Substitutions in a nanobody directed at a DUF1858 protein

The surface covered by this nanobody is a patch of helix and loop on a DUF1858 domain-containing protein from Bacillota. It combines nonpolar side chains (proline, leucine, isoleucine and phenylalanine) with several lysines, whose hydrocarbon stems end in a positive charge.

The target sequence is: MDFRSITVKECFDNPKAVAIIKEMAPSIMKYPIKLFNKKTCGEIFDLVVSKKILPEETAKKIEAAINEIL

The starting nanobody is: EVQLVESGGGLVQPGGSLRLSCAASGRTFLIFVMAWFRQAPGQEREFVAGINIDDRLRLYADSVRGRFTNSRDNSKNTLYLQMNSLRAEDTAVYYCAAFLDSDDGELGPSVFYFYWGQGTLVTVSS

Folding the sequences together gives this model.
Amino acid sequence: MDFRSITVKECFDNPKAVAIIKEMAPSIMKYPIKLFNKKTCGEIFDLVVSKKILPEETAKKIEAAINEIL
Amino acid sequence: EVQLVESGGGLVQPGGSLRLSCAASGRTFLIFVMAWFRQAPGQEREFVAGINIDDRLRLYADSVRGRFTNSRDNSKNTLYLQMNSLRAEDTAVYYCAAFLDSDDGELGPSVFYFYWGQGTLVTVSS
């Protein structure tokens, strides 16, 4: 199972995934991520990296960490 | 392309109420999220309230939950923000945002866009 292909809803319904995001990228939690529940996590992470909300290096680390607990 | 026009801002006393409107025009059928953000002087723009068009999910920032109500009139492509129990810290320029899905498929996840209105000033002061 791959972080980039699951939906935002699937990711944020997973308490382990939420804990990883809160620890590694708390700034993302200020944005209305739940409004985008039907988008994939890949789509959202690409957007936030392109807008410089999250460094690409940090995004890759989060992706890897979540992939281990899916 | 989408244009957003905010209205309804003004001066109000603490404890008062205002209702903001955001009228969307253009390719509004592509909109899947509409939201309100605000920016106080010297601060970054912050999320206030939003709605997902497809499932009518509403989300509020913790600082406004219970005081602000977001709603949308689909027939008029208009987003509303009812603001009650206003406080001095609610003073800001309020911006409407619309998030569009380009439905272009070729570019994948990075193809959706967003647009801002020009803002409407809300001042809460005695």

Every structure and binding outcome here is computed, and none comes from experiment. Residues are numbered sequentially along each chain, not by an antibody scheme.

In the starting model, all three of the binder's variable loops take part. CDR1 lies against target Leu35, Phe36 and Lys39, CDR2 against Pro32, Lys34 and Leu35, and CDR3 against residues from Phe36 to Lys51. The binder's framework adds Phe47, which meets target Pro32 and Leu35. Each mutant is made from, and compared with, the best design so far, called the reference.

The first mutant carries Phe112Tyr in CDR3, where the phenylalanine rests against target Lys39, Ile44 and Leu47. The substitution is predicted to have a neutral influence on binding, and it is not kept. Tyrosine retains Lys39 and Leu47, gives up Ile44 and forms a hydrogen bond to target Glu43. The polar gain may simply balance the nonpolar loss.

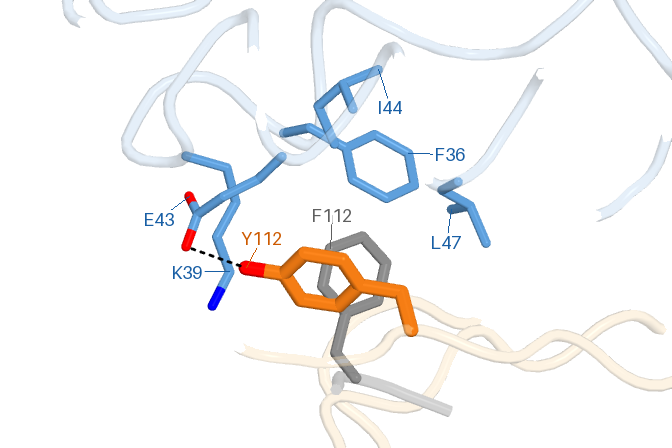
Binder Phe112Tyr is shown with the old side chain in gray, the new one in orange, and target Phe36, Lys39, Glu43, Ile44 and Leu47 in blue. Throughout, dashed lines are the polar contacts of just the one model drawn; the text counts only contacts that most of the models share.

Ile51Val and Phe99Leu are made together. Ile51 in CDR2 only grazes target Leu35, while Phe99 in CDR3 lies against target Phe36. With these swapped in, the nanobody ends up a weaker binder by prediction, and the reference stands. The mutant cannot be placed reliably on the target. Loss of the contact between two aromatic rings is a plausible cause, although the valine may also contribute.

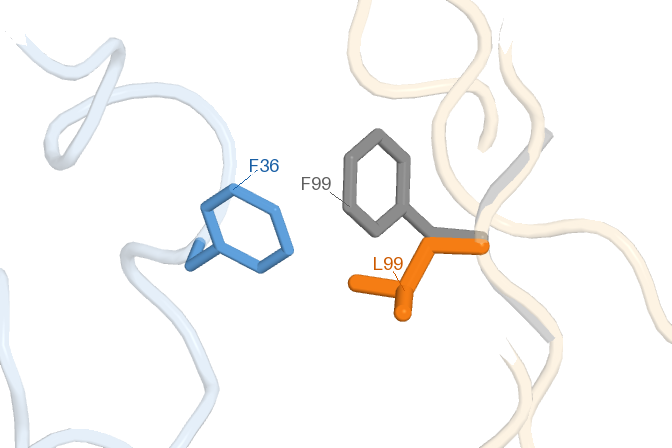
Binder Phe99Leu is laid onto the reference pose beside target Phe36.

Gly50Val adds a side chain at a CDR2 position that lightly touches target Leu35. Introducing it brings a decline in computed binding, so glycine stays. No dependable bound structure emerges. A branched side chain may crowd this part of the interface or strain the binder's own backbone.

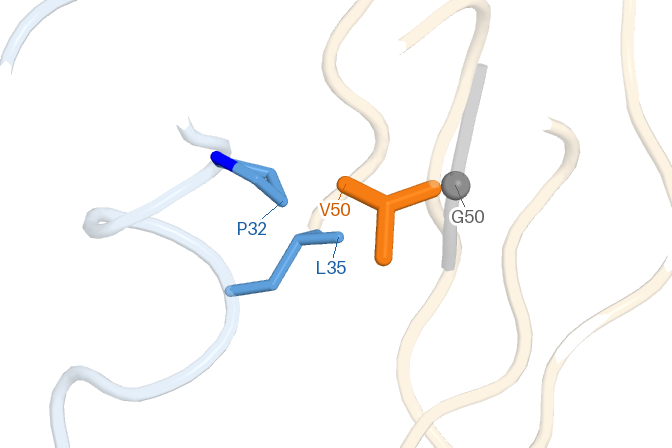
Binder Gly50Val is laid onto the reference pose near target Pro32 and Leu35.

Asp101Ser and Phe112Val both alter CDR3. The aspartate forms a salt bridge with target Lys39, and the phenylalanine contacts that lysine along with Ile44 and Leu47. The predicted effect on binding is highly favorable, and this mutant becomes the reference. Ser101 now hydrogen-bonds to Lys39, and Val112 lies against the same residue. Nearby, binder Ser110 gains a hydrogen bond to target Glu43, and binder Phe114 reaches target Leu47. The smaller side chains may let the loop settle more closely, but neither can be credited alone.

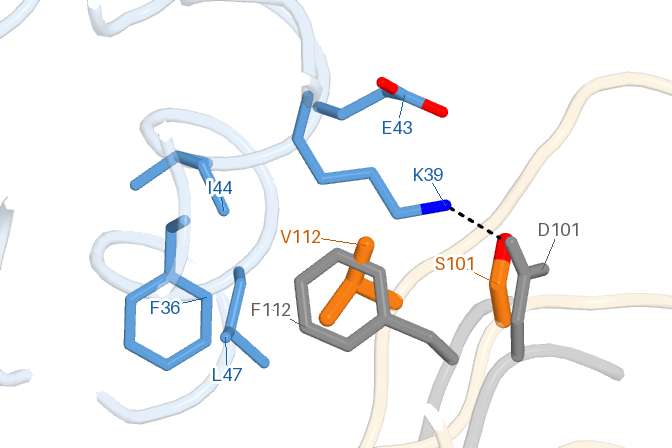
Binder Phe112Val and Asp101Ser appear with target Phe36, Lys39, Glu43, Ile44 and Leu47.

Leu57Met changes a CDR2 residue that leans on target Lys34, and its partner Ser101Leu changes the serine bonded to target Lys39. The models point to a probable large loss in affinity, and both are dropped. The complex has no trustworthy arrangement. Leucine's side chain cannot accept a hydrogen bond from lysine, which could explain the loss, though the methionine is not tested separately.

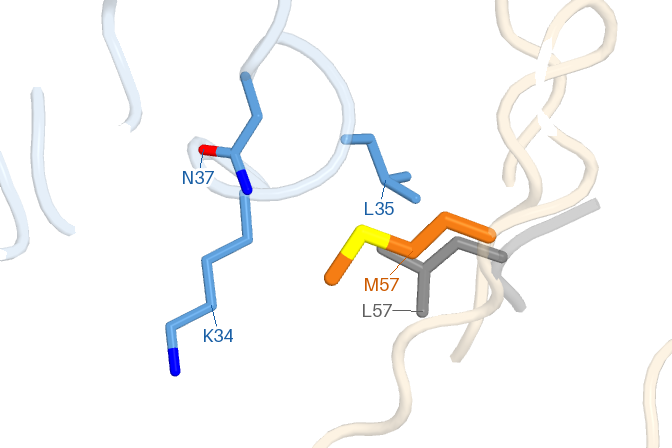
Binder Leu57Met is shown with target Lys34, Leu35 and Asn37.

Ser110Tyr and Phe114Leu replace the CDR3 serine bonded to target Glu43 and the ring lying against target Leu47 and Lys51. They leave the modelled hold on the target much looser, and the reference is unchanged. Tyr110 scarcely reaches Glu43, and Leu114 finds no lasting partner. The binder shifts, losing the contacts of its Phe47, Leu57 and Val112 with target Leu35, Lys34 and Lys39, respectively. New salt bridges, from binder Glu44 to target Lys30 and binder Asp55 to target Lys38, apparently do not compensate.

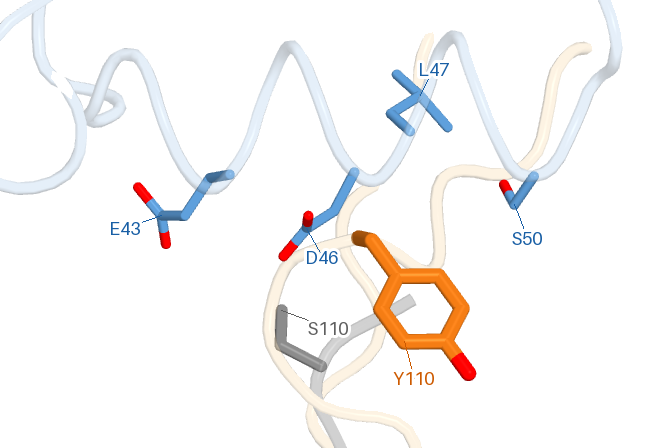
Binder Ser110Tyr is shown near target Glu43, Asp46, Leu47 and Ser50, with the reference laid onto the new pose.

Asp55Ser removes a negative charge from CDR2, at a residue in marginal contact with target Lys38. The substitution is predicted to strongly disfavor binding and is discarded. No reliable placement is found, and so slight a contact does not explain so large an effect. The aspartate may support the loop's shape or attract the lysine-rich surface from a distance.

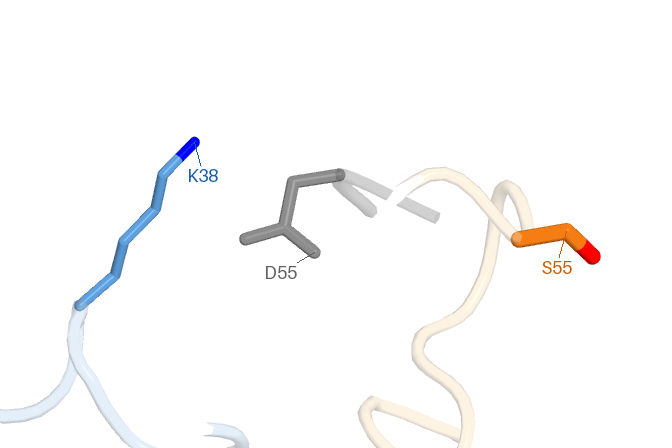
Binder Asp55Ser is laid onto the reference pose beside target Lys38.

Phe32Tyr adds a hydroxyl to the CDR1 ring that sits against target Phe36 and Lys39. With tyrosine swapped in, the nanobody is expected to bind far more weakly, so phenylalanine stays. The new ring keeps both partners, but the binder moves, and its Phe47, Leu57 and Val112 again part from target Leu35, Lys34 and Lys39. Making room for the hydroxyl seems to cost contacts across the interface.

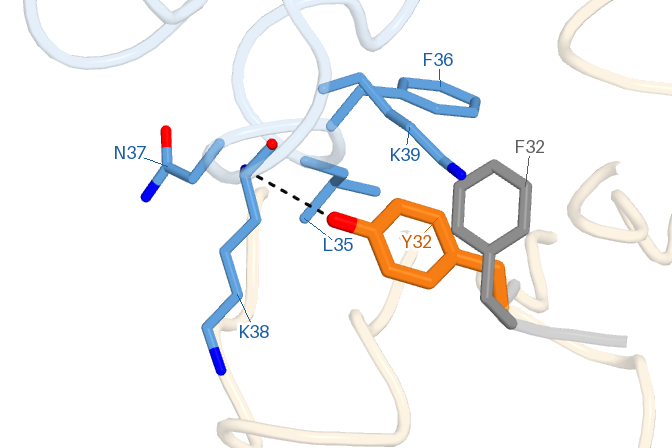
Binder Phe32Tyr faces the target segment from Leu35 to Lys39.

Val33Tyr is paired with Asn52Glu. Val33 in CDR1 touches target Leu35 and Phe36, and Asn52 in CDR2 hydrogen-bonds to the backbone of that leucine. Introducing the pair gives a steep decline in predicted binding, and neither is retained. The models settle on no clear complex. Tyrosine may be too bulky for the valine's space, and glutamate lacks asparagine's ability to donate a hydrogen bond, so either could be responsible.

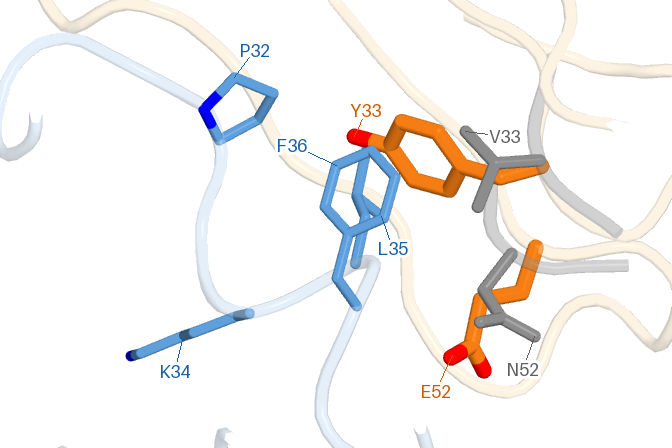
Binder Val33Tyr and Asn52Glu are laid onto the reference pose with target Pro32, Lys34, Leu35 and Phe36.

Phe32Asp and Phe114Gln put polar side chains in place of two rings, the first contacting target Phe36 and Lys39, the second target Leu47 and Lys51. The computed effect is highly unfavorable, and the reference stands. The binder's position becomes uncertain. Lost nonpolar packing is the likely reason, and any attraction between the new aspartate and Lys39 appears insufficient to replace it.

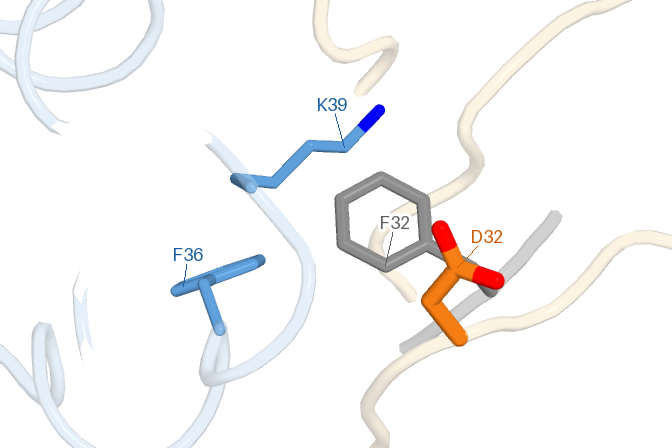
Binder Phe32Asp is shown with target Phe36 and Lys39.

Leu57Asp and Leu59Val change two CDR2 leucines, one resting on target Lys34 and the other on target Pro32 and Leu35. The prediction is that there is probably no real difference in affinity, so they are not carried forward. Asp57 merely brushes Leu35, while Val59 keeps Leu35 and loses Pro32. A new salt bridge from binder Asp103 to target Lys39 may offset these losses, or the two positions may simply be tolerant.

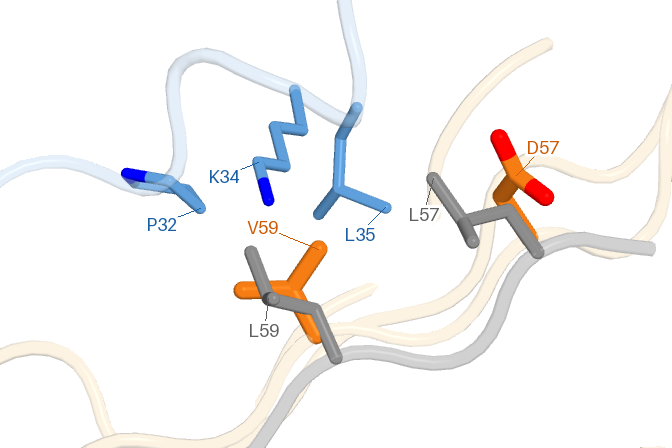
Binder Leu59Val and Leu57Asp appear with target Pro32, Lys34 and Leu35.

Val33Met and Leu57Trp enlarge the residue touching target Leu35 and Phe36 and the one touching target Lys34. They leave the predicted grip far looser and are set aside. No convincing bound arrangement remains. Both mutants with a larger residue at binder position 33 fare badly, which suggests limited room there, but each carries a second substitution.

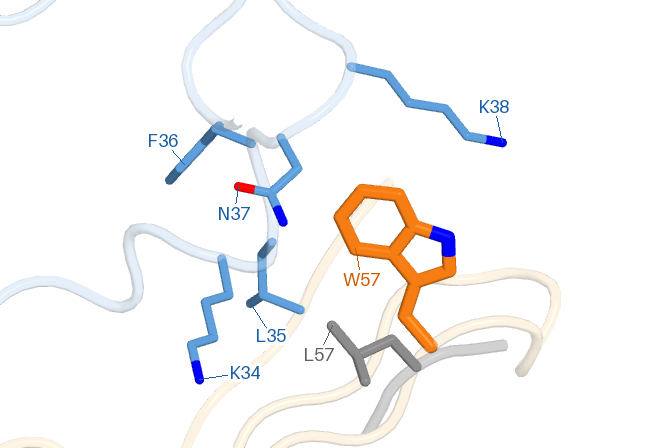
Binder Leu57Trp lies beside the target segment from Lys34 to Lys38.

Phe32Arg replaces the CDR1 ring against target Phe36 and Lys39 with a long, positively charged side chain. In the models this strongly disfavors binding, and it is not adopted. The mutant has no well-defined position on the target. Repulsion from Lys39 may contribute, but the tyrosine and aspartate mutants also lose, so the broader inference is that this site prefers a wholly nonpolar ring.

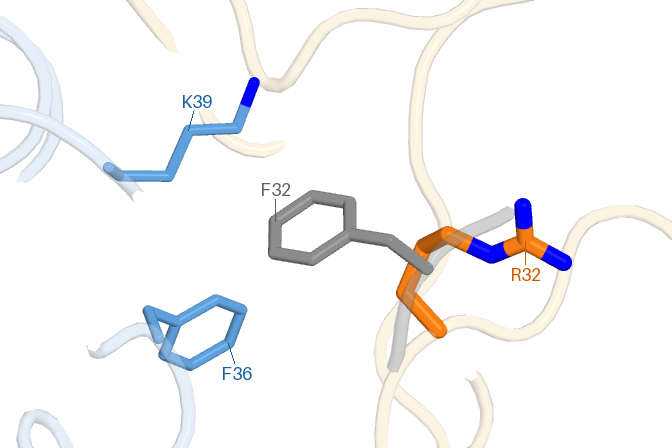
Binder Phe32Arg is shown with target Phe36 and Lys39.

Pro109Arg alters a CDR3 residue that makes no persistent contact with the target. Swapping in arginine yields a stronger predicted binder, which becomes the reference. The arginine has no regular partner either, but Glu44 in the binder's framework gains a salt bridge to target Lys30. The effect seems indirect, perhaps arising because the loop is freed from proline's backbone constraint.

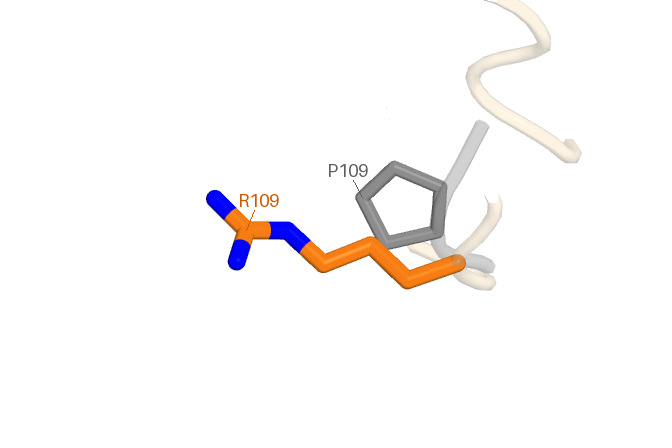
Binder Pro109Arg is shown with no target residue near enough to draw.

Phe32Tyr is now combined with Val112Thr. In the reference, the ring meets target Phe36 and Lys39, and the valine meets Lys39. Introducing both produces a large decline in computed binding, and neither is kept. Tyr32 preserves the ring's partners, while Thr112 trades Lys39 for target Leu47 and Glu43, hydrogen-bonding to the latter. These new contacts do not account for the loss. Tyrosine is the likelier cause, since it was damaging alone in the previous reference.

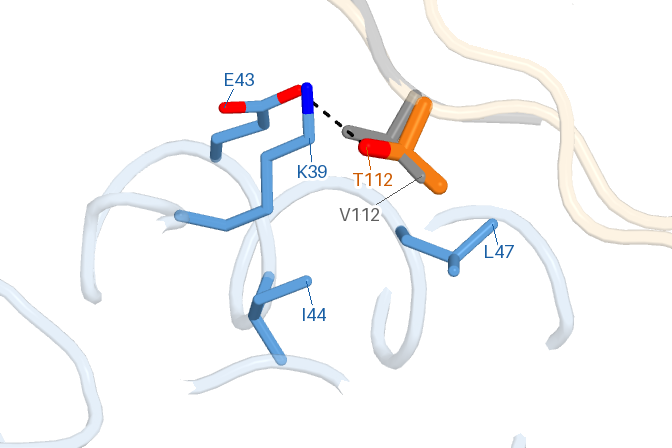
Binder Val112Thr appears with target Lys39, Glu43, Ile44 and Leu47.

Val112Gln puts a longer, polar side chain where valine touches target Lys39. Its predicted effect on binding is unfavorable, so valine remains. Glutamine keeps Lys39, reaches target Leu47 and hydrogen-bonds to target Glu43, and binder Phe114 gains a backbone hydrogen bond with target Lys51. The cost of ordering a flexible side chain and stripping away its water may outweigh these additions.

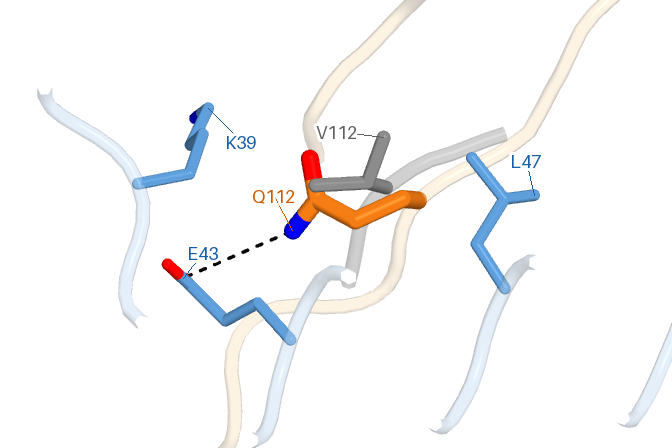
Binder Val112Gln is shown with target Lys39, Glu43 and Leu47.

Val111Arg and Phe114Leu change a CDR3 valine with no consistent target contact and the ring against target Leu47 and Lys51. The models indicate a probable gain in affinity, and the mutant becomes the reference. Arg111 just reaches target Glu43, Leu114 rests on Lys51 and makes a backbone hydrogen bond with it, and binder Leu57 picks up target Leu35. Charge attraction and a better-seated loop may both help, but their shares are unknown. Phe114Leu also accompanied Ser110Tyr, so that earlier loss may owe more to the tyrosine.

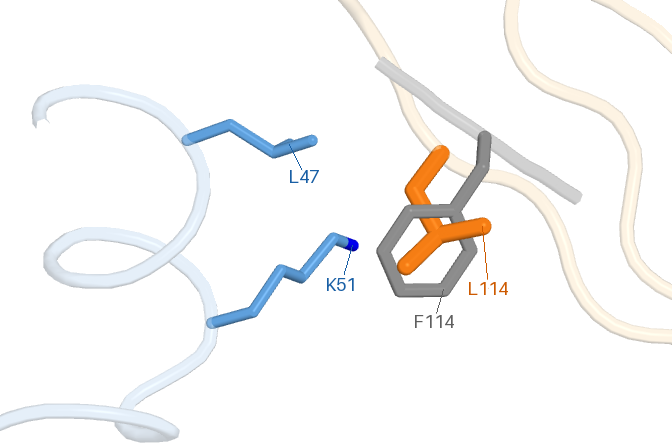
Binder Phe114Leu lies beside target Leu47 and Lys51.

Ile31Val shortens a CDR1 side chain that has no sustained contact with the target. It leaves the predicted hold about as it was, and isoleucine stays. Valine also makes no lasting contact, consistent with a position outside the interface.

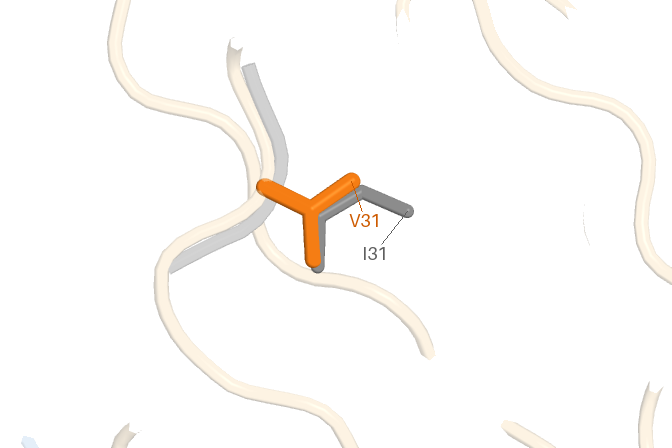
Binder Ile31Val is shown with no target residue close enough to include.

The best design overall carries Asp101Ser, Pro109Arg, Val111Arg, Phe112Val and Phe114Leu, all in CDR3. It is predicted to bind far better than the starting nanobody, and its interface is modelled with confidence.

Its sequence is: EVQLVESGGGLVQPGGSLRLSCAASGRTFLIFVMAWFRQAPGQEREFVAGINIDDRLRLYADSVRGRFTNSRDNSKNTLYLQMNSLRAEDTAVYYCAAFLSSDDGELGRSRVYLYWGQGTLVTVSS

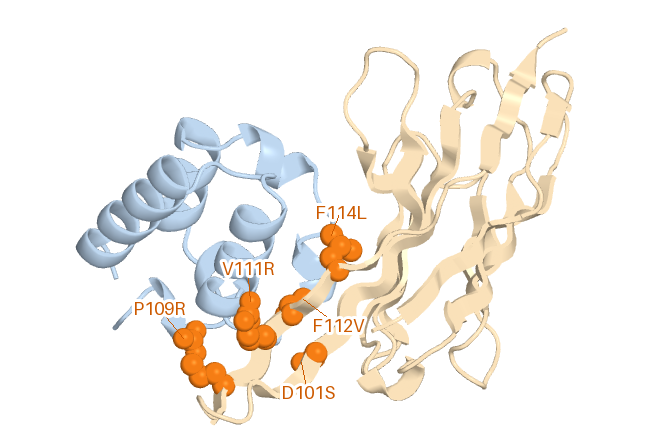
The whole final complex has the target in pale blue, the binder in pale orange, and the side chains that differ from the start as orange spheres.

The predictions favor a binder that covers target Pro32, Leu35 and Phe36 with closely fitting nonpolar side chains. Binder Phe32, Val33, Phe47 and Phe99 supply these, while Asn52 bonds to the target backbone and framework Phe37 meets target Tyr31. Binder Gly50 and Asp55 are best retained despite their slight contacts, whereas Leu57 and Leu59 tolerate at least one pair of replacements.

In CDR3, the models favor small hydrogen-bonding residues at 101 and 110, facing target Lys39 and Glu43, a compact valine at 112 against target Lys39 and Leu47, and leucine at 114 against target Lys51. Arginine is favored at 109, even though it ends up near the like charge of target Arg4, and at 111 in company with Leu114. The changes to avoid are polar or charged groups at binder position 32 and added bulk at 50, and probably also at 33, 101 and 110. An extra hydrogen bond is not sufficient reason for a substitution: tyrosine, threonine and glutamine at 112 all bond to target Glu43, yet none of those mutants improves predicted binding.